Client: The target is a ketosteroid isomerase-like protein from Crossiella, and the binder is a nanobody.

Target sequence: MSETLTILDRFYAAELAYLSGATGFEPVAEFLDPEIVLHQAEGLPYGGQWRGPDGLARFMAEMARTWASFEILAQETLVDGDRVSVLSQVRARGRATGTELEFPILQLIRLRNGRLAEVRPFYWDTAAVAAACTGADR

Starting nanobody: QVQLQESGGGLVQPGGSLRLSCAASGSNIGFYAVGWYRQPPGKQREWVATILPDGSTSYADSVKGRFAISRDNAKNTVYLQMNDLKPEDTAVYYCNAVQYFTESWGQGTQVTVSS

Predicted complex (target, then binder):
Amino acid sequence: MSETLTILDRFYAAELAYLSGATGFEPVAEFLDPEIVLHQAEGLPYGGQWRGPDGLARFMAEMARTWASFEILAQETLVDGDRVSVLSQVRARGRATGTELEFPILQLIRLRNGRLAEVRPFYWDTAAVAAACTGADR
Amino acid sequence: QVQLQESGGGLVQPGGSLRLSCAASGSNIGFYAVGWYRQPPGKQREWVATILPDGSTSYADSVKGRFAISRDNAKNTVYLQMNDLKPEDTAVYYCNAVQYFTESWGQGTQVTVSS
């Protein structure tokens, strides 16, 4: 297993430990470049650029407000050095609408000095996902 | 959404052992942070142990060295091996699965440790 893939696996585990209440956010932040940028799809309630570890913490809070559930059903990962592509199959239910749907997300991730430095998720059908989140007013 | 069912509880004498099972259906448990919690009589629910998707584990201080959490992905099941049981381990034990903003709980299984 590549060093990059190992880092990513440990990052996802740290996120789940935080979300489950087992830890605070600091273990997650250790995986993040201080200048990390998340480029989230603009049409979503949590869209736009989220910068730094504090920005990612705020992004996670906004996702929690948006989704009543959000499940990874399957993932396929490709690694080339410090660059990673992750195709995730997701099943989620919008908190405001109650609508449940399944959709793929492709994420491009770049690491720097063993930390996540840039994350850019692409939603296959952002319009459908946005409608499930906000009922088309977004 | 993942559905969880605990089993394996029962009555055991101090110093004894039990193995609890948390069987999952409706989703792949390997993508979840899975924890065991317990609610002693008249007390609030408390965390016992967690296993993460990468296989790493963590434990409450009160059970370290006595309890072991594990996962069998082929059976879609998480286990809690409880050794050297003490009367204070008496509780209803719940499993919990978390993935991002999805949280699921089992119904619980009673563990009673008494002489």

Where is the site?

Consultant: It spans a helical face around target Leu16 and Leu19, another helix at Met63, and a strand around Phe70 to Ala74. The structures and the effects of each substitution are computed, not measured. Numbering is sequential along each chain, not by an antibody scheme, and all substitutions are in the binder.

Client: What is the expected outcome of Ser27Phe, Ala33Phe, Val98His and Phe101Val, relative to the start?

Consultant: Binding is predicted to be greatly impaired, with no reliable pose. Originally, binder Ala33 rests on target Leu16, Val98 on Leu19 and Ser20, and Phe101 on Met63, Ala64 and Phe70. Enlarging the alanine may crowd the helix, while shrinking the phenylalanine may leave a hydrophobic patch unfilled.

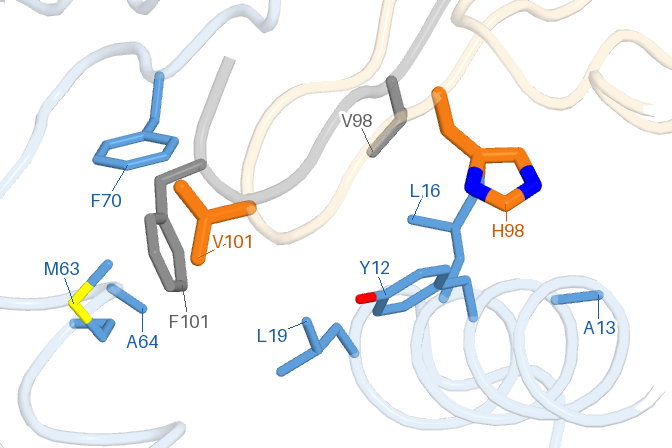
Phe101Val and Val98His near target Leu19, Met63 and Phe70, with old side chains gray, new ones orange and target residues blue. Throughout, dashed lines are the polar contacts of just the one model drawn; a bond that most other predictions lack is treated as absent in the text.

Client: Would dropping the mutant with Ser27Arg, Ala33Asn, Leu52Val and Tyr100Phe mean missing a better binder?

Consultant: No, predicted binding declines sharply. Binder Leu52 in CDR2 ordinarily covers target Ala13 and Ala17, and Tyr100 in CDR3 meets target Leu19, Phe70 and Ile72. The new contacts are uncertain, but a shorter residue at 52 and a polar one at 33 may suit the nonpolar helix face poorly.

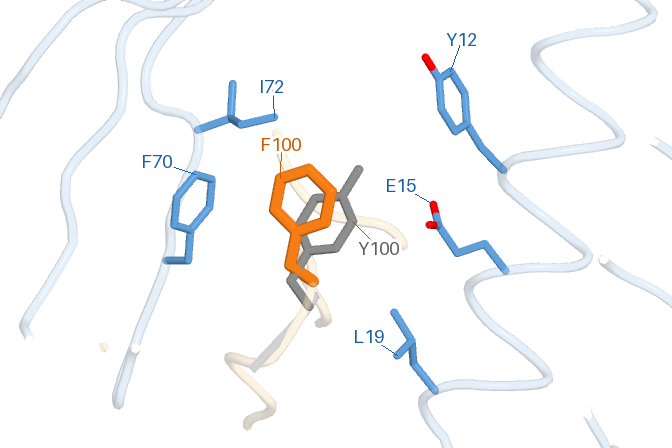
Tyr100Phe beside target Tyr12, Glu15, Leu19, Phe70 and Ile72.

Client: Do Tyr32Asn, Ala33Ser, Val98Arg and Tyr100Phe improve binding, or are they a liability?

Consultant: They are a predicted liability. Binder Tyr32 hydrogen-bonds to target Glu71, which the shorter asparagine may not reach. Without a dependable pose, I can't separate that from the other changes.

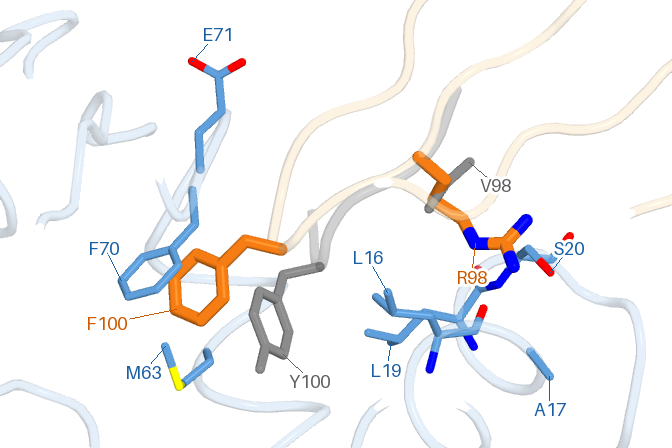
Tyr100Phe and Val98Arg laid onto the earlier pose, near target Leu19, Ser20 and Phe70.

Client: What is your best estimate for Ser27Lys, Asp54Trp, Gln99Glu and Phe101Tyr: is binding strengthened, weakened or preserved?

Consultant: Greatly weakened, by this estimate, and the placement is unresolved. Binder Gln99 lies against target Glu71 and hydrogen-bonds to the Ile72 backbone. Glutamate would remove its side-chain donor and put like charges together. Tryptophan at 54 might also crowd target Ala13.

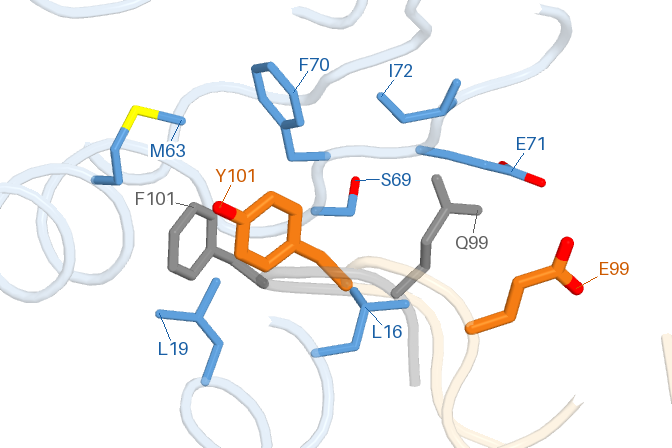
Phe101Tyr and Gln99Glu near target Met63, Phe70, Glu71 and Ile72.

Client: Is Ser27Tyr with Tyr100Thr an upgrade?

Consultant: No, a large predicted downgrade, leaving no trustworthy pose. Binder Ser27 only grazes the target, whereas Tyr100 sits among target Leu19, Phe70 and Ile72. Losing that ring is a plausible cause, though added bulk at 27 could contribute.

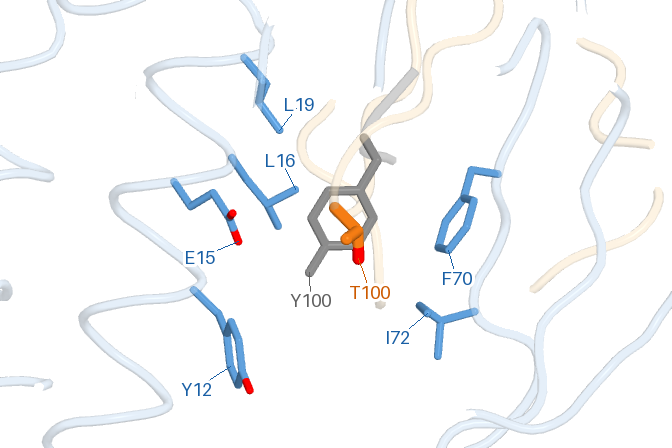
Tyr100Thr among target Leu16, Leu19, Phe70 and Ile72.

Client: I only have budget for mutants that improve binding. Does Phe31Asp with Leu52Val qualify?

Consultant: It doesn't; expected binding falls steeply. Binder Phe31 in CDR1 lies across target Ile72, Leu73 and Ala74. No clear arrangement emerges, but aspartate probably suits that nonpolar surface badly, and valine may reach less of the helix.

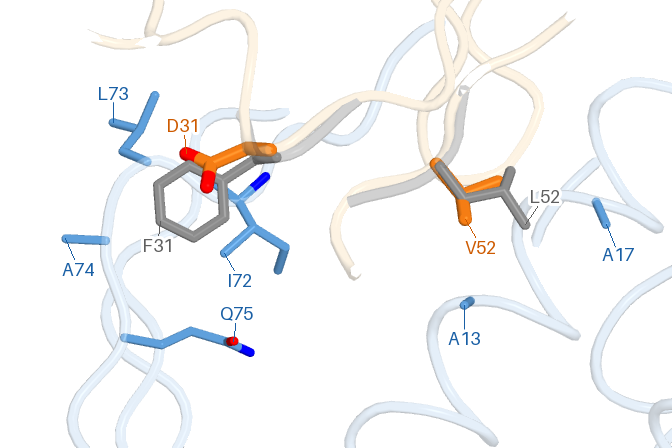
Phe31Asp and Leu52Val laid onto the earlier pose, near target Ala13, Ala17, Ile72 and Leu73.

Client: How should Phe101Tyr alone compare with the running best?

Consultant: Predicted binding is comparable, so the starting design stays. The ring keeps target Met63, Ala64 and Phe70 and adds Leu19, while the backbone of binder Gln1 gains a hydrogen bond to target Glu71. The hydroxyl seems tolerated, suggesting that the earlier mutant containing it suffers from its other substitutions.

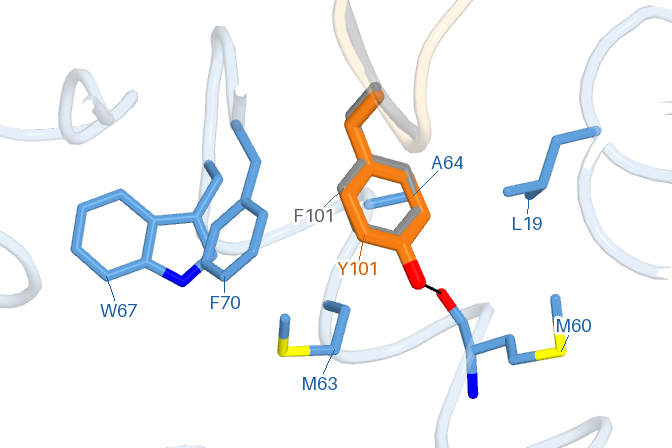
Phe101Tyr beside target Leu19, Met63, Ala64 and Phe70.

Client: Would dropping Phe31Trp with Gln99Asn mean missing a better binder?

Consultant: Yes, keep it; it is predicted to bind far better and becomes the running best. Binder Trp31 retains the strand contacts, extends to target Tyr12 and Gln75, and hydrogen-bonds to the Leu73 backbone, which phenylalanine's ring cannot do. Its own backbone bonds to target Tyr12. Binder Asn99 keeps the bond to target Ile72 and also bonds to Tyr12, against which binder Pro53 and Tyr100 now settle. Engaging that tyrosine may explain the gain, but neither substitution can take sole credit.

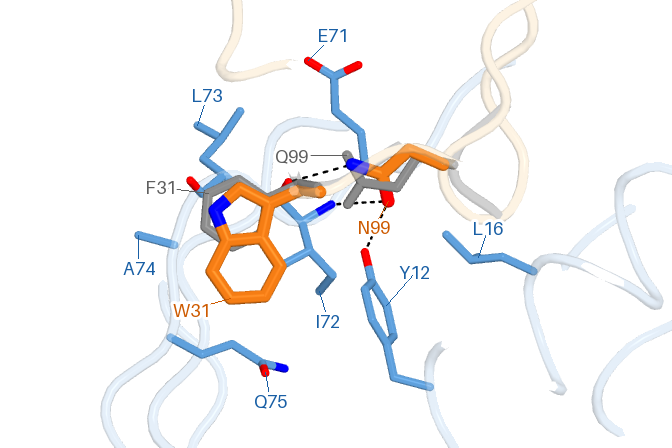
Phe31Trp and Gln99Asn near target Tyr12 and the strand from Glu71 to Gln75.

Client: On that background, do Ser27His, Val98Leu, Tyr100Trp and Phe101Glu improve binding, or are they a liability?

Consultant: A severe liability, by prediction, with no settled pose. In the running best, binder Tyr100 fits between helix and strand and hydrogen-bonds to target Glu15; tryptophan may not fit there. Glutamate at 101 would bring a charge to the hydrophobic patch around target Met63 and Phe70.

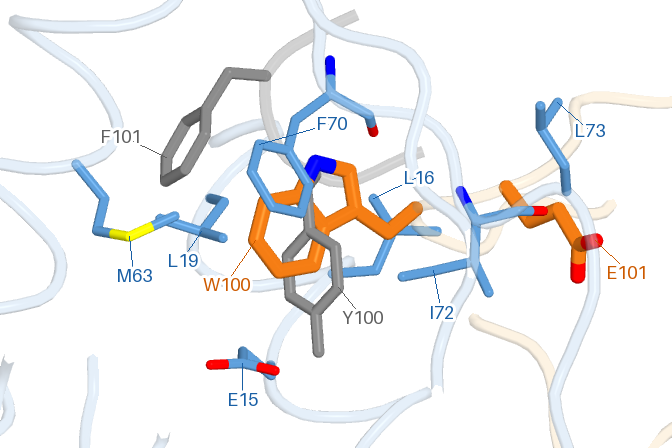
Tyr100Trp and Phe101Glu near target Glu15, Leu19, Met63 and Phe70.

Client: Would you estimate that Trp31Val, Leu52Phe, Pro53Val and Tyr100Arg strengthen, weaken or preserve binding?

Consultant: They weaken it greatly, by this estimate. Binder Trp31, Pro53 and Tyr100 all touch target Tyr12, so replacing them together probably dismantles that cluster, although the new contacts can't be assigned.

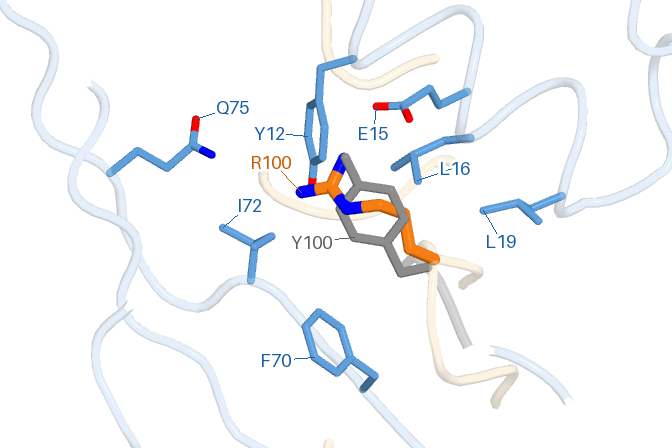
Tyr100Arg laid onto the earlier pose, near target Tyr12, Glu15 and Ile72.

Client: Is Gly26Val an upgrade?

Consultant: Yes, a predicted upgrade, and the new running best. The backbone hydrogen bond from binder Gly26 to target Arg91 disappears, and valine makes no lasting contact. Elsewhere, binder Thr102 gains a hydrogen bond to target Glu71. That trade doesn't clearly explain the improvement.

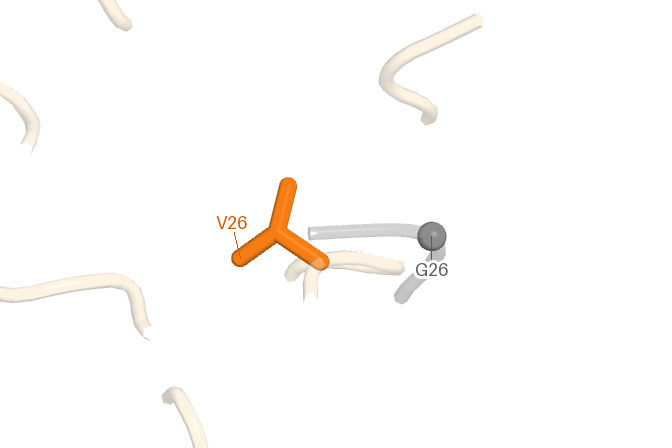
Gly26Val, with no target residue close enough to be drawn.

Client: Does the mutant with Asn28Asp, Val34Ile, Ser58Leu and Phe101Tyr qualify for my budget?

Consultant: It qualifies; computed binding goes up, and all four carry forward into the running best. Binder positions 28 and 34 still have no stable target contact, while Leu58 now brushes target Ala17, Ala22 and Thr23. Binder Tyr101 keeps its packing and its backbone bond with target Phe70, and adds Met60. In the binder's framework, Tyr37 bonds to the target Ser20 backbone and Trp47 meets target Ala22, though Thr102 loses its bond to target Glu71. Broader coverage may help, but no single cause is isolated, and Phe101Tyr alone is neutral in the starting design.

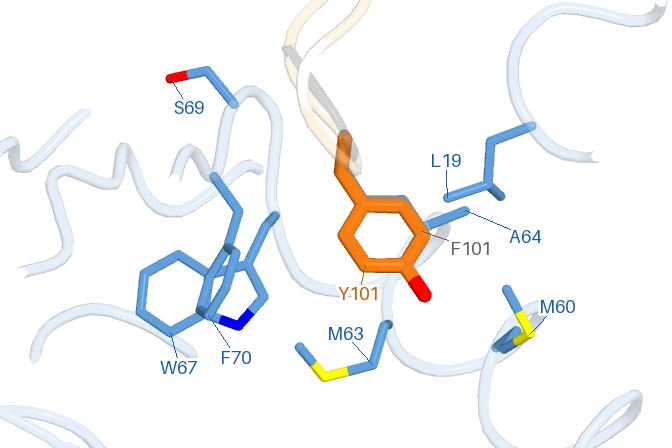
Phe101Tyr beside target Leu19, Met60, Met63, Ala64 and Phe70.

Client: What is expected of Thr50Ala, Pro53Thr, Asp54Ser and Tyr100Arg relative to the running best?

Consultant: Heavily impaired binding is expected, in a different pose. Binder positions 53 and 54 leave target Ala13, and Ala50 meets target Glu26. Binder Arg100 lies outside the tyrosine's pocket, against target Glu30, Phe31 and the like-charged Arg115. The shift suggests that the original site no longer accommodates these loops.

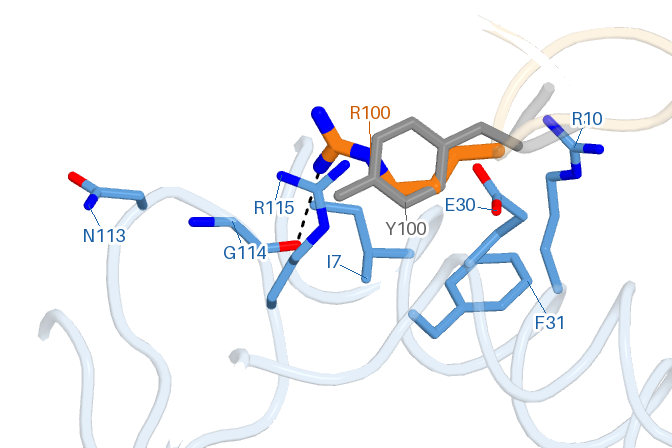
Tyr100Arg with the old binder laid onto the new pose, near target Arg10, Glu30, Phe31 and Arg115.

Client: Would I miss a better binder by dropping Asn99Pro with Tyr100Pro?

Consultant: No, modelled binding declines drastically, with no convincing pose. Prolines cannot reproduce the side-chain hydrogen bonds to target Tyr12 and Glu15, and they may bend CDR3 away from the strand.

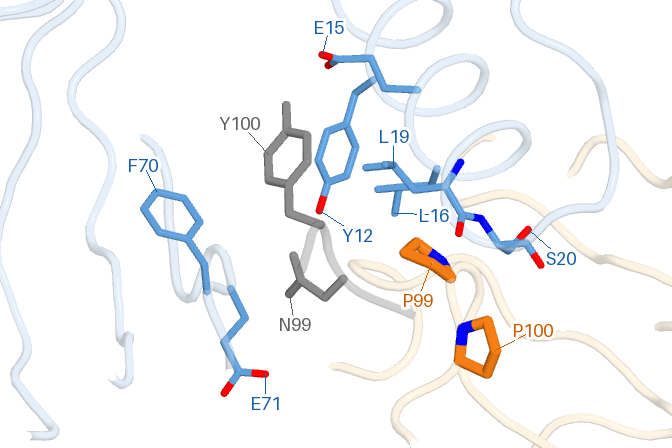
Asn99Pro and Tyr100Pro laid onto the earlier pose, near target Tyr12, Glu15 and Glu71.

Client: Does Leu52Ala with Tyr100Arg improve binding, or is it a liability?

Consultant: It's a major predicted liability, and its placement is uncertain. Arginine might seem a partner for target Glu15, but it probably cannot replace an aromatic ring against target Leu16, Leu19, Phe70 and Ile72. Alanine at 52 would also cover less of the helix.

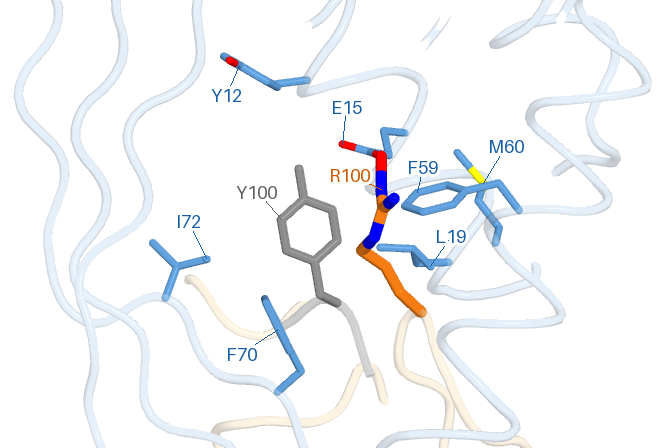
Tyr100Arg near target Tyr12, Glu15, Leu19 and Phe70.

Client: What is your estimate for Asn99Val, Tyr100Met, Tyr101Ile and Thr102Met: stronger, weaker or preserved binding?

Consultant: Much weaker, by this estimate, with no reliable geometry. These side chains give up the aromatic rings and the polar groups, including that of binder Thr102, which bonds to the target Phe70 backbone. Hydrophobicity alone appears insufficient.

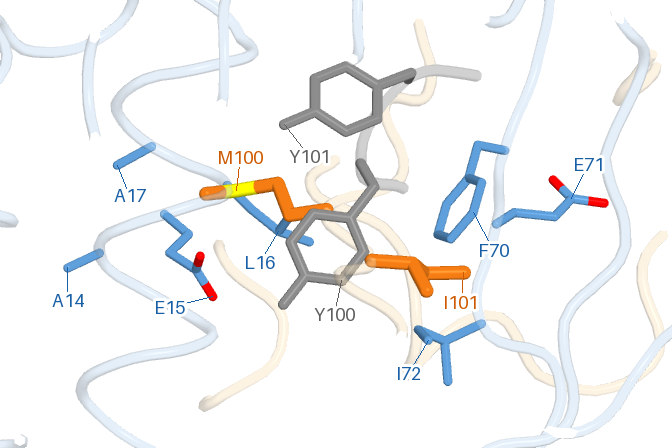
Tyr100Met and Tyr101Ile laid onto the earlier pose, near target Glu15, Leu16, Phe70 and Ile72.

Client: Which design is best overall?

Consultant: The one carrying Gly26Val, Asn28Asp, Phe31Trp, Val34Ile, Ser58Leu, Gln99Asn and Phe101Tyr. It is predicted to bind far better than the start, with a confidently modelled interface.

Final sequence: QVQLQESGGGLVQPGGSLRLSCAASVSDIGWYAIGWYRQPPGKQREWVATILPDGSTLYADSVKGRFAISRDNAKNTVYLQMNDLKPEDTAVYYCNAVNYYTESWGQGTQVTVSS

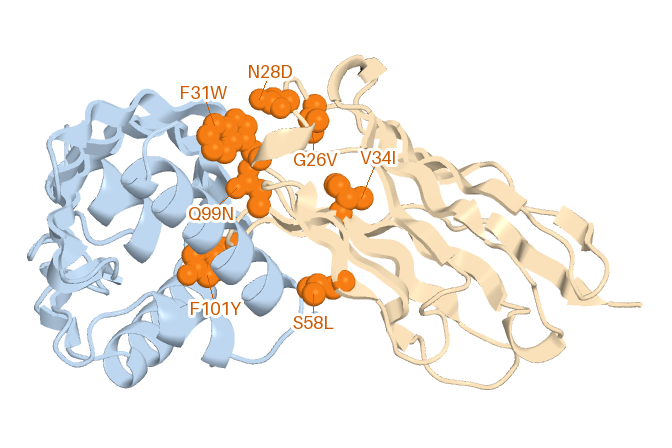
The whole final complex, with the target pale blue, the binder pale orange and side chains that differ from the start as orange spheres.

Client: What does this target want from a binder?

Consultant: The predictions favor aromatic packing combined with hydrogen bonds. Binder Trp31 and Asn99 together link target Tyr12 to the strand backbone. Binder Tyr100 fills the space between helix and strand while bonding to target Glu15, position 101 suits phenylalanine or tyrosine against target Met63 and Phe70, and binder Tyr32 and Thr102 add polar links to the strand. Against the helix, they favor keeping the binder's nonpolar Ala33, Leu52, Pro53 and Val98.

They disfavor mutants with charges at binder positions 31 or 98 through 101, prolines at 99 and 100, or a shortened Leu52. Every mutant replacing Tyr100 fares worse too, though all these warnings come from combined substitutions, so individual blame remains an inference.